# Designing a minibinder for a nuclear transport factor 2 family protein

The target, a nuclear transport factor 2 family protein from a Chloroflexia bacterium: MAALNPSDVARAWWRAIDRADFDAAILLMAPETVIDWPLSNERMASPEMWKEVNAHYPGRWSASVRSVVAEDTSVVTRTDVSDGSITVLAISFFTVENGLITNLIEYWPEPYAPPAGRSQWTVPISPIPAD

The starting 69-residue binder: PLSDEEKAIFAARLVEKAFTSPEFLAAFKKAYPELFTEEEYDEDELYDIFLEALNQMSDEEAKDIVRSL

Predicted complex (target, then binder):
């Protein structure tokens, strides 16, 4: 039988989201899986609730995995999610057991301007666009 | 279309179901008789059979089968 390591499961989950095939995405999750979004203080108590949230979210969003770190059952992905106009970052903490996602904690950080007073010790990570 | 990784995960789920439900395996054999040329199968043989079956069906059929497990 082909080996199913946790990083492949997480990547498959994001590929389903990239296609907006949320039905396929939840079929990679155990039915009792809880999905937490701590920054908005939201818990989706099941993959079906997660599907409803995403299926009703406005716009068409693609997903491209930037990096994966995995050890045993734990996987962390950083994923660029874009509607063609803006790109946001998802930082997702998966538990994968027996080839299925059994828990997910996901952060959707927002960019912010640096506070005043520390610019003498920093440089931009990348050039700031002129527009 | 479903990715190779998604189909691999689906195939593994079908194998697990086949070992716990003789009626599931029997129904699947009836639907795909050309893929089942032996009397008995180990995990690796069933995996290959289910993966081939998943490649023959539509993505919607594949999702419906896995959803029903």
């Amino acid at each position: 039988m082909a080996a199913l390591n946790p990083s492949d499961v997480a990547r498959a989950w994001w590929r389903a989201i990239d296609r907006a095939d949320f039905d396929a995405a939840i079929l990679l999750m155990a039915p009792e899986t809880v999905i937490d979004w701590p920054l908005s203080n939201e818990r989706m108590a099941s993959p079906e609730m997660w599907k409803e949230v995403n299926a009703h979210y406005p716009g068409r969003w693609s997903a491209s995995v930037r990096s994966v770190v995995a050890e045993d059952t734990s996987v962390v992905t950083r994923t660029d999610v874009s509607d063609g106009s803006i790109t946001v970052l998802a930082i997702s903490f998966f538990t994968v057991e027996n080839g299925l996602i059994t828990n997910l904690i996901e952060y959707w950080p927002e960019p912010y301007a640096p506070p005043a007073g520390r610019s003498q010790w920093t440089v931009p990570i990348s050039p700031i666009p002129a527009d | 279309p479903l990715s190779d990784e998604e189909k691999a995960i689906f195939a593994a789920r079908l194998v697990e179901k086949a070992f716990t439900s003789p009626e599931f395996l029997a129904a699947f054999k009836k639907a795909y008789p050309e893929l089942f040329t032996e009397e008995e199968y180990d995990e690796d043989e069933l995996y290959d059979i289910f993966l081939e079956a998943l490649n023959q069906m539509s993505d919607e059929e594949a999702k419906d089968i896995v959803r029903s497990l």

The site on the target combines hydrophobic residues (Val9, Leu27, Leu28, Leu100), charged ones (Arg15, Arg19, Asp21, Asp23) and the N-terminal tail. All structures and binding outcomes here are computational estimates, not measurements.

Every mutation is in the binder. Each mutant is built from, and compared with, the incumbent, the best design so far.

## The target's tail and hydrophobic patch

Q: What do Asp44Arg, Tyr47Phe and Arg67Lys do? Asp44 hydrogen-bonds to target Met1's backbone, Tyr47 touches target Met1 and Ala2, and Arg67 salt-bridges target Asp23.

A: Predicted binding is reduced. The mutant cannot be placed reliably, so the cause is unclear.

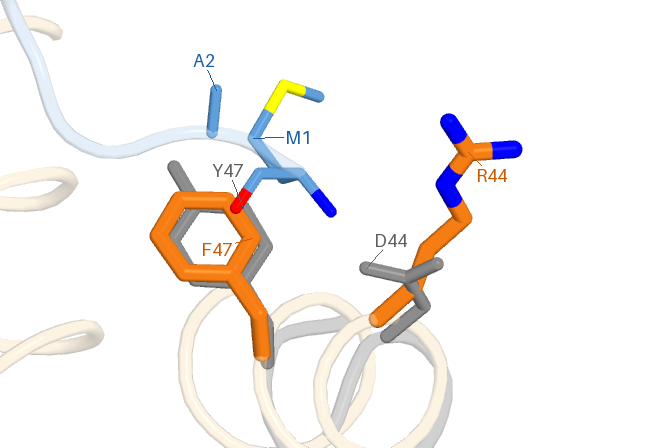
Tyr47Phe and Asp44Arg near target Met1 and Ala2, with old side chains gray, new ones orange and target residues blue. In every panel, a dashed line is a polar contact in that particular model; the text goes by what most predictions agree on, which may be fewer bonds.

Q: How about Ile9Leu with Phe10Gln? Ile9 meets target Leu4, Val9 and Leu28, and Phe10 lies against target Leu27 and Leu28.

A: The pair is predicted to impair binding severely, leaving no dependable pose. Polar glutamine is plausibly a poor partner for leucines.

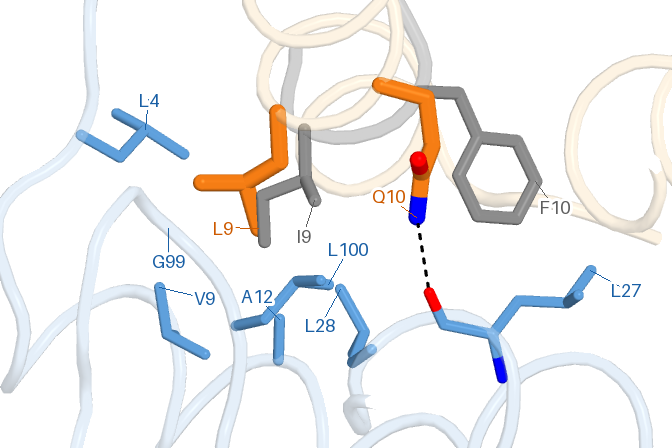
Ile9Leu and Phe10Gln beside target Val9, Leu27 and Leu28.

Q: What of Glu6Gln, Lys30Arg, Tyr47Lys and Lys63Ile? Glu6 salt-bridges target Arg19, Lys30 has no lasting contact, and Tyr47 touches the tail. Lys63 salt-bridges target Asp21 and rests against Asp23, Ala24 and Leu27.

A: These are expected to reduce affinity sharply. The pose is uncertain, but neither salt bridge could survive these substitutions.

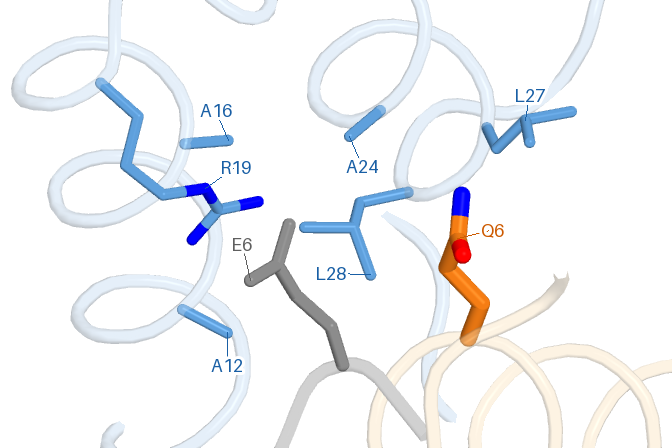
Glu6Gln near target Arg19 and Leu28.

Q: And Pro1Arg, Ile9Phe and Ala12Val? Pro1's backbone hydrogen-bonds to target Arg19, Ile9 sits in the hydrophobic patch, and binder Ala12 grazes target Met1.

A: Predicted binding is greatly reduced, with no clear placement. Larger side chains may crowd helix 1 off the surface.

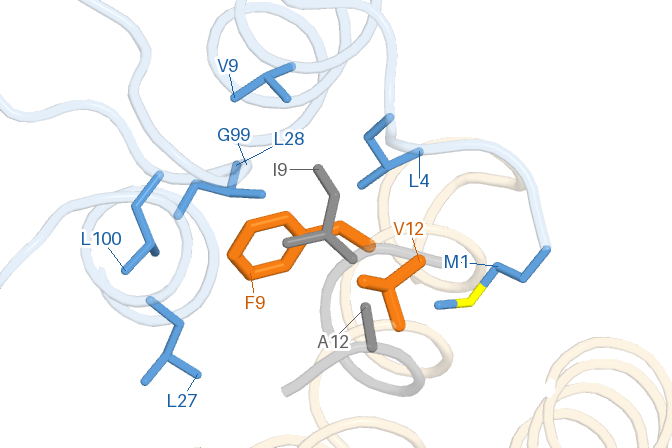
Ile9Phe and Ala12Val near target Met1, Val9 and Leu28.

## Helix 1 and the target's arginines

Q: What follows from Glu5Asp, Glu6Val, Ile9Val and Ala12Gly? Glu5 skims target Asp8, Ala12 and Arg15, and Glu6 meets target Arg19 and Leu28. Ile9 occupies the patch, while binder Ala12 grazes the tail.

A: Predicted binding is greatly improved, and this becomes the incumbent. Asp5 salt-bridges target Arg15, Val6 touches target Ala12, and binder Val9 retains target Val9 and Leu28. Binder Leu2 and Ser3 now reach target Arg19, although Asp44 loses its hydrogen bond. Smaller side chains may let the helix sit closer, but no single mutation can be credited.

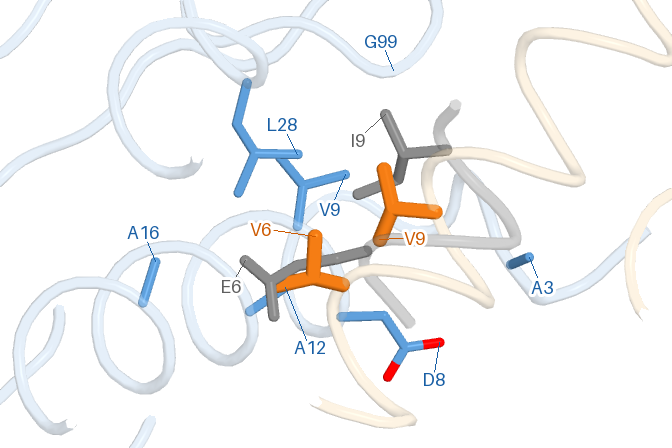
Ile9Val and Glu6Val near target Val9, Ala12 and Leu28.

Q: How do Pro1Ser and Tyr47His fare? Pro1's backbone bonds to target Arg19, and Tyr47 now contacts target Ala3.

A: They are expected to enhance affinity, and both are carried forward. Ser1 hydrogen-bonds to target Arg19 and His47 keeps the Ala3 contact, though binder Arg13 loses its bond to target Leu27's backbone. Serine's hydroxyl may suit the arginine, but its effect is not isolated.

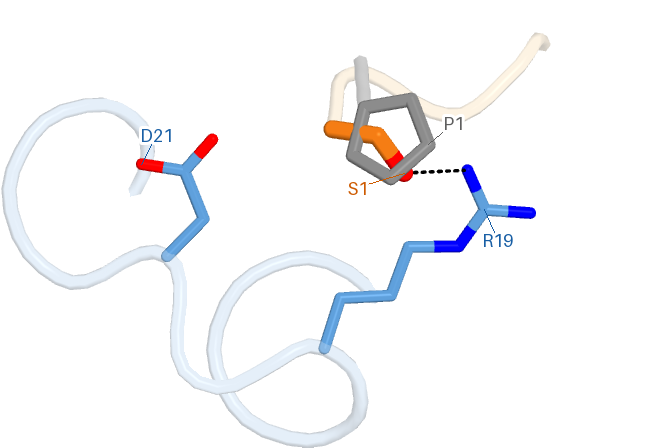
Pro1Ser beside target Arg19 and Asp21.

Q: What about Phe10Gln, Val15Met and Glu16Phe? Phe10 covers target Leu27 and Leu28, Val15 touches target Met1, and Glu16 brushes target Met1, Leu4 and Asn98.

A: The set is predicted to be very damaging. Gln10 hydrogen-bonds to target Leu27's backbone, Met15 only grazes the tail, and Phe16 finds no regular partner. One hydrogen bond probably cannot replace the ring's hydrophobic packing.

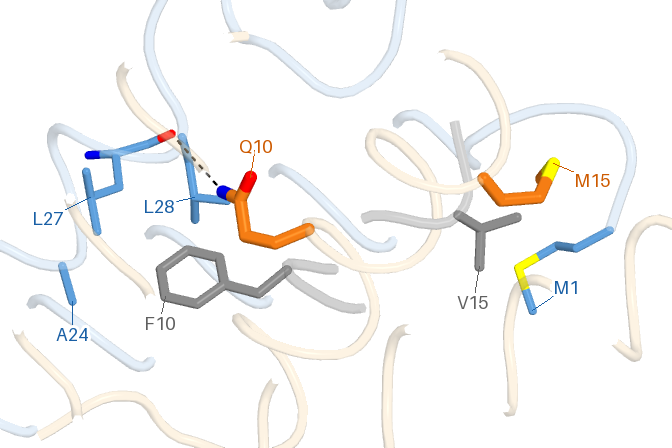
Phe10Gln and Val15Met near target Met1, Leu27 and Leu28.

## Helices 1 and 4 around target Leu27 and Leu28

Q: What happens with Ser1Glu, Val15Trp and Lys63Val? Ser1 bonds to target Arg19, Val15 meets target Met1, and Lys63 contacts target Asp21, Ala24 and Leu27.

A: Predicted binding drops steeply, and no trustworthy pose emerges. Valine lacks lysine's reach and charge, which may contribute.

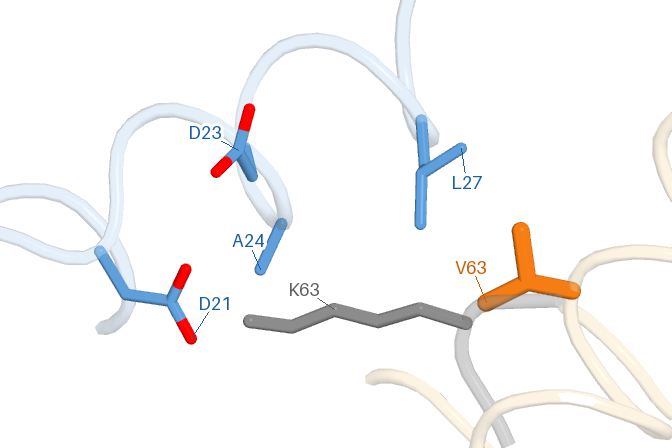
Lys63Val facing target Asp21, Asp23, Ala24 and Leu27.

Q: Next, what do Ala8Ser, Val9Ala and Lys63Ile do? Ala8 brushes target Ala3, binder Val9 meets target Val9 and Leu28, and Lys63 pairs with target Asp21.

A: They are predicted to impair binding badly, leaving the placement unresolved. Alanine may underfill the patch, and the salt bridge is again removed.

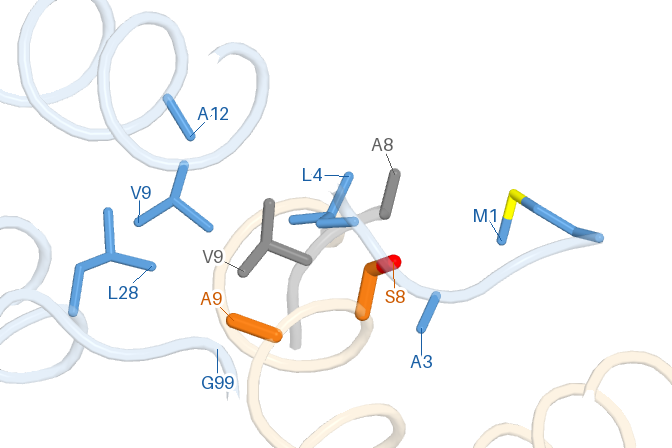
Val9Ala and Ala8Ser near target Ala3, Val9 and Leu28.

Q: How about Asp5Met, Glu16Asp and Val66Ile? Asp5 salt-bridges target Arg15, while Glu16 skims target Asn98 and the tail, and Val66 skims target Leu27.

A: Predicted binding is reduced. Met5 lies along target Arg11, Ala12 and Arg15, Asp16 loses contact, and Ile66 settles against target Leu27. The extra packing may not repay the lost salt bridge.

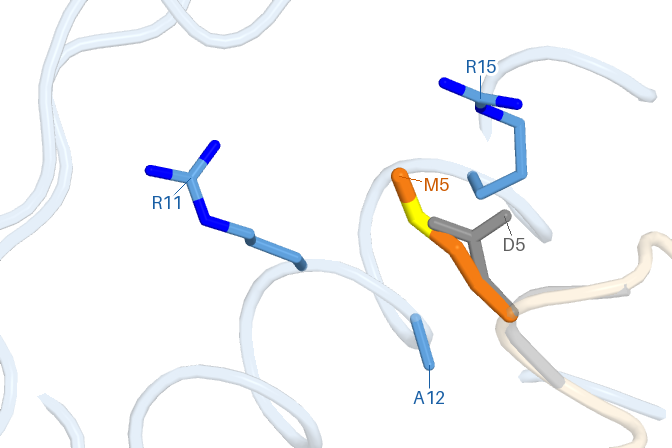
Asp5Met beside target Arg11, Ala12 and Arg15.

Q: What of Ala8Ser with Val66Met? The old residues lightly touch target Ala3 and Leu27, respectively.

A: The pair is predicted to be tolerated, with essentially no change, so the incumbent stays. Ser8 remains peripheral and Met66 rests against target Leu27, a contact that apparently adds little here.

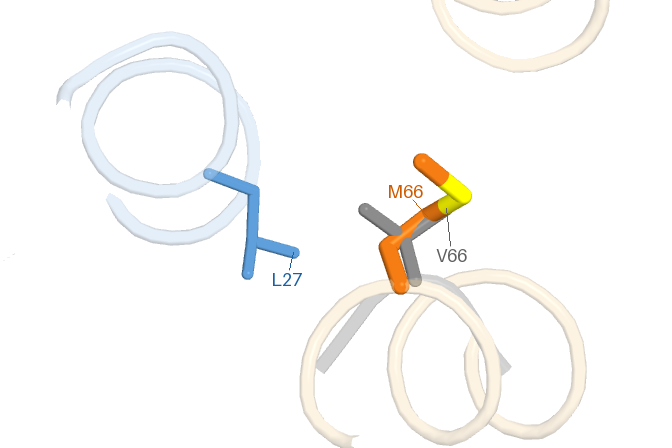
Val66Met beside target Leu27.

Q: And Val9Tyr, Arg13Ile and Lys63Val? Binder Val9 sits in the patch, Arg13 lies against target Leu100, and Lys63 pairs with target Asp21.

A: A large loss of affinity is expected, and the pose is unreliable. Tyrosine may be too bulky, though the other mutations could also be responsible.

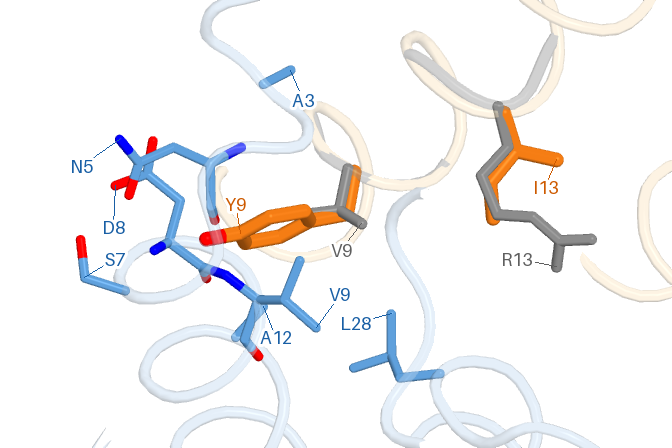
Val9Tyr and Arg13Ile, laid onto the incumbent's pose, near target Val9 and Leu28.

## Around target Val9 and the neighboring loops

Q: What do Val9Glu and Glu43Leu do? Binder Val9 touches target Val9 and Leu28, and Glu43 touches target Met1.

A: Predicted binding is far weaker, without a credible pose. Burying a carboxylate among hydrophobic side chains is probably costly.

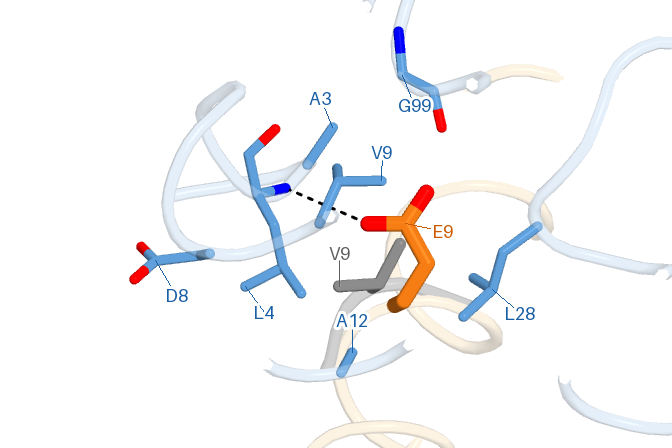
Val9Glu near target Leu4, Val9 and Leu28.

Q: How does Val9Asp fare with Gly12Glu? Binder Val9 occupies the patch, and Gly12 just reaches target Met1, Ala3 and Leu4.

A: This is predicted to be severely damaging, with no settled placement. Aspartate likely pays the same burial cost, and Glu12 may crowd the tail.

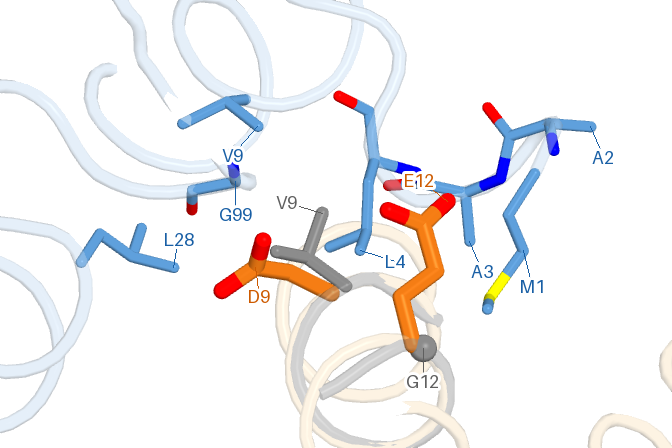
Val9Asp and Gly12Glu, laid onto the incumbent's pose, near target Leu4, Val9 and Leu28.

Q: What about Asp5Gln, Val9Phe and Arg67Trp? Asp5 pairs with target Arg15, binder Val9 fills the patch, and Arg67 now leans on target Leu27.

A: These are expected to reduce affinity greatly, and the pose is doubtful. Lost charge and added bulk are both plausible causes.

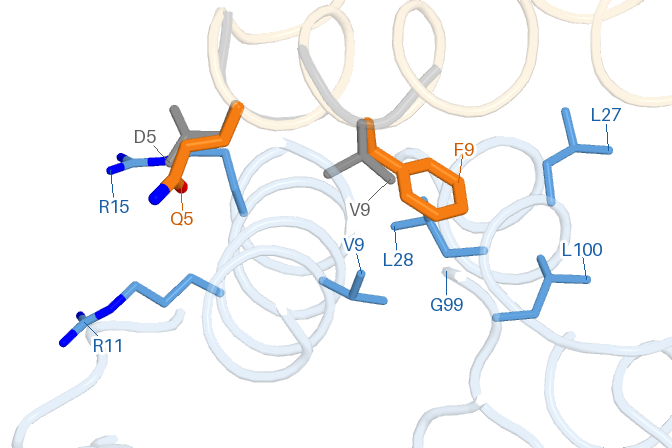
Val9Phe and Asp5Gln, laid onto the incumbent's pose, near target Val9, Arg15 and Leu28.

Q: What comes of Glu16Met, Ser21Asp and Val66Met? Glu16 brushes target Asn98 and the tail, Ser21 has no lasting contact, and Val66 grazes target Leu27.

A: Predicted binding is improved, making this the incumbent. Met16 rests against target Asn98 and Met66 against target Leu27, while binder Asp21 stays out of contact. Since Val66Met changed little alongside Ala8Ser, the long, flexible Met16 is a plausible but unproven source of the gain.

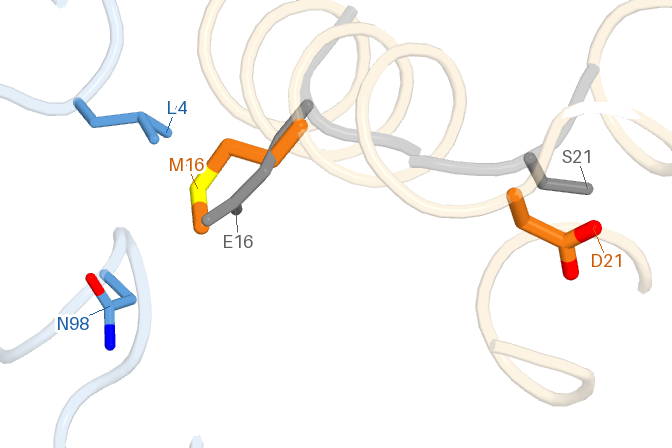
Glu16Met and Ser21Asp, with target Leu4 and Asn98.

## What the target wants

That last mutant is the best overall, with a confidently modelled interface and predicted binding far better than the start's.

Its sequence: SLSDDVKAVFAGRLVMKAFTDPEFLAAFKKAYPELFTEEEYDEDELHDIFLEALNQMSDEEAKDIMRSL

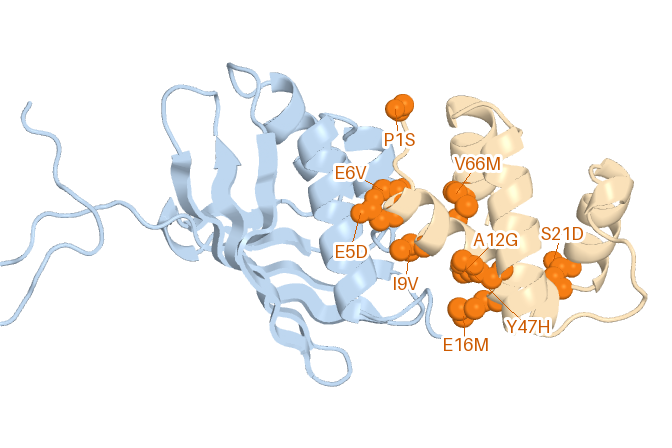
The final complex, target pale blue and binder pale orange, with side chains that differ from the start as orange spheres.

The predictions favor a hydrophobic center with polar edges, though mutations always came in groups, so each preference is an inference. At the center, they favor a compact valine at binder position 9 against target Val9 and Leu28, and Phe10 over target Leu27 and Leu28. Small binder residues at 6 and 12 accompany them.

At the edges, they favor Ser1 hydrogen-bonding to target Arg19, acidic Asp5 facing target Arg15, and long, basic Lys63 reaching target Asp21. Binder Arg13, Met16 and Met66 add packing against target Leu100, Asn98 and Leu27, respectively, while Val15, Glu43 and His47 meet the tail.

They argue against aromatic or acidic residues at binder position 9, and against leucine or alanine there. They also disfavor glutamine at 10, uncharged replacements for Asp5, and valine or isoleucine at 63.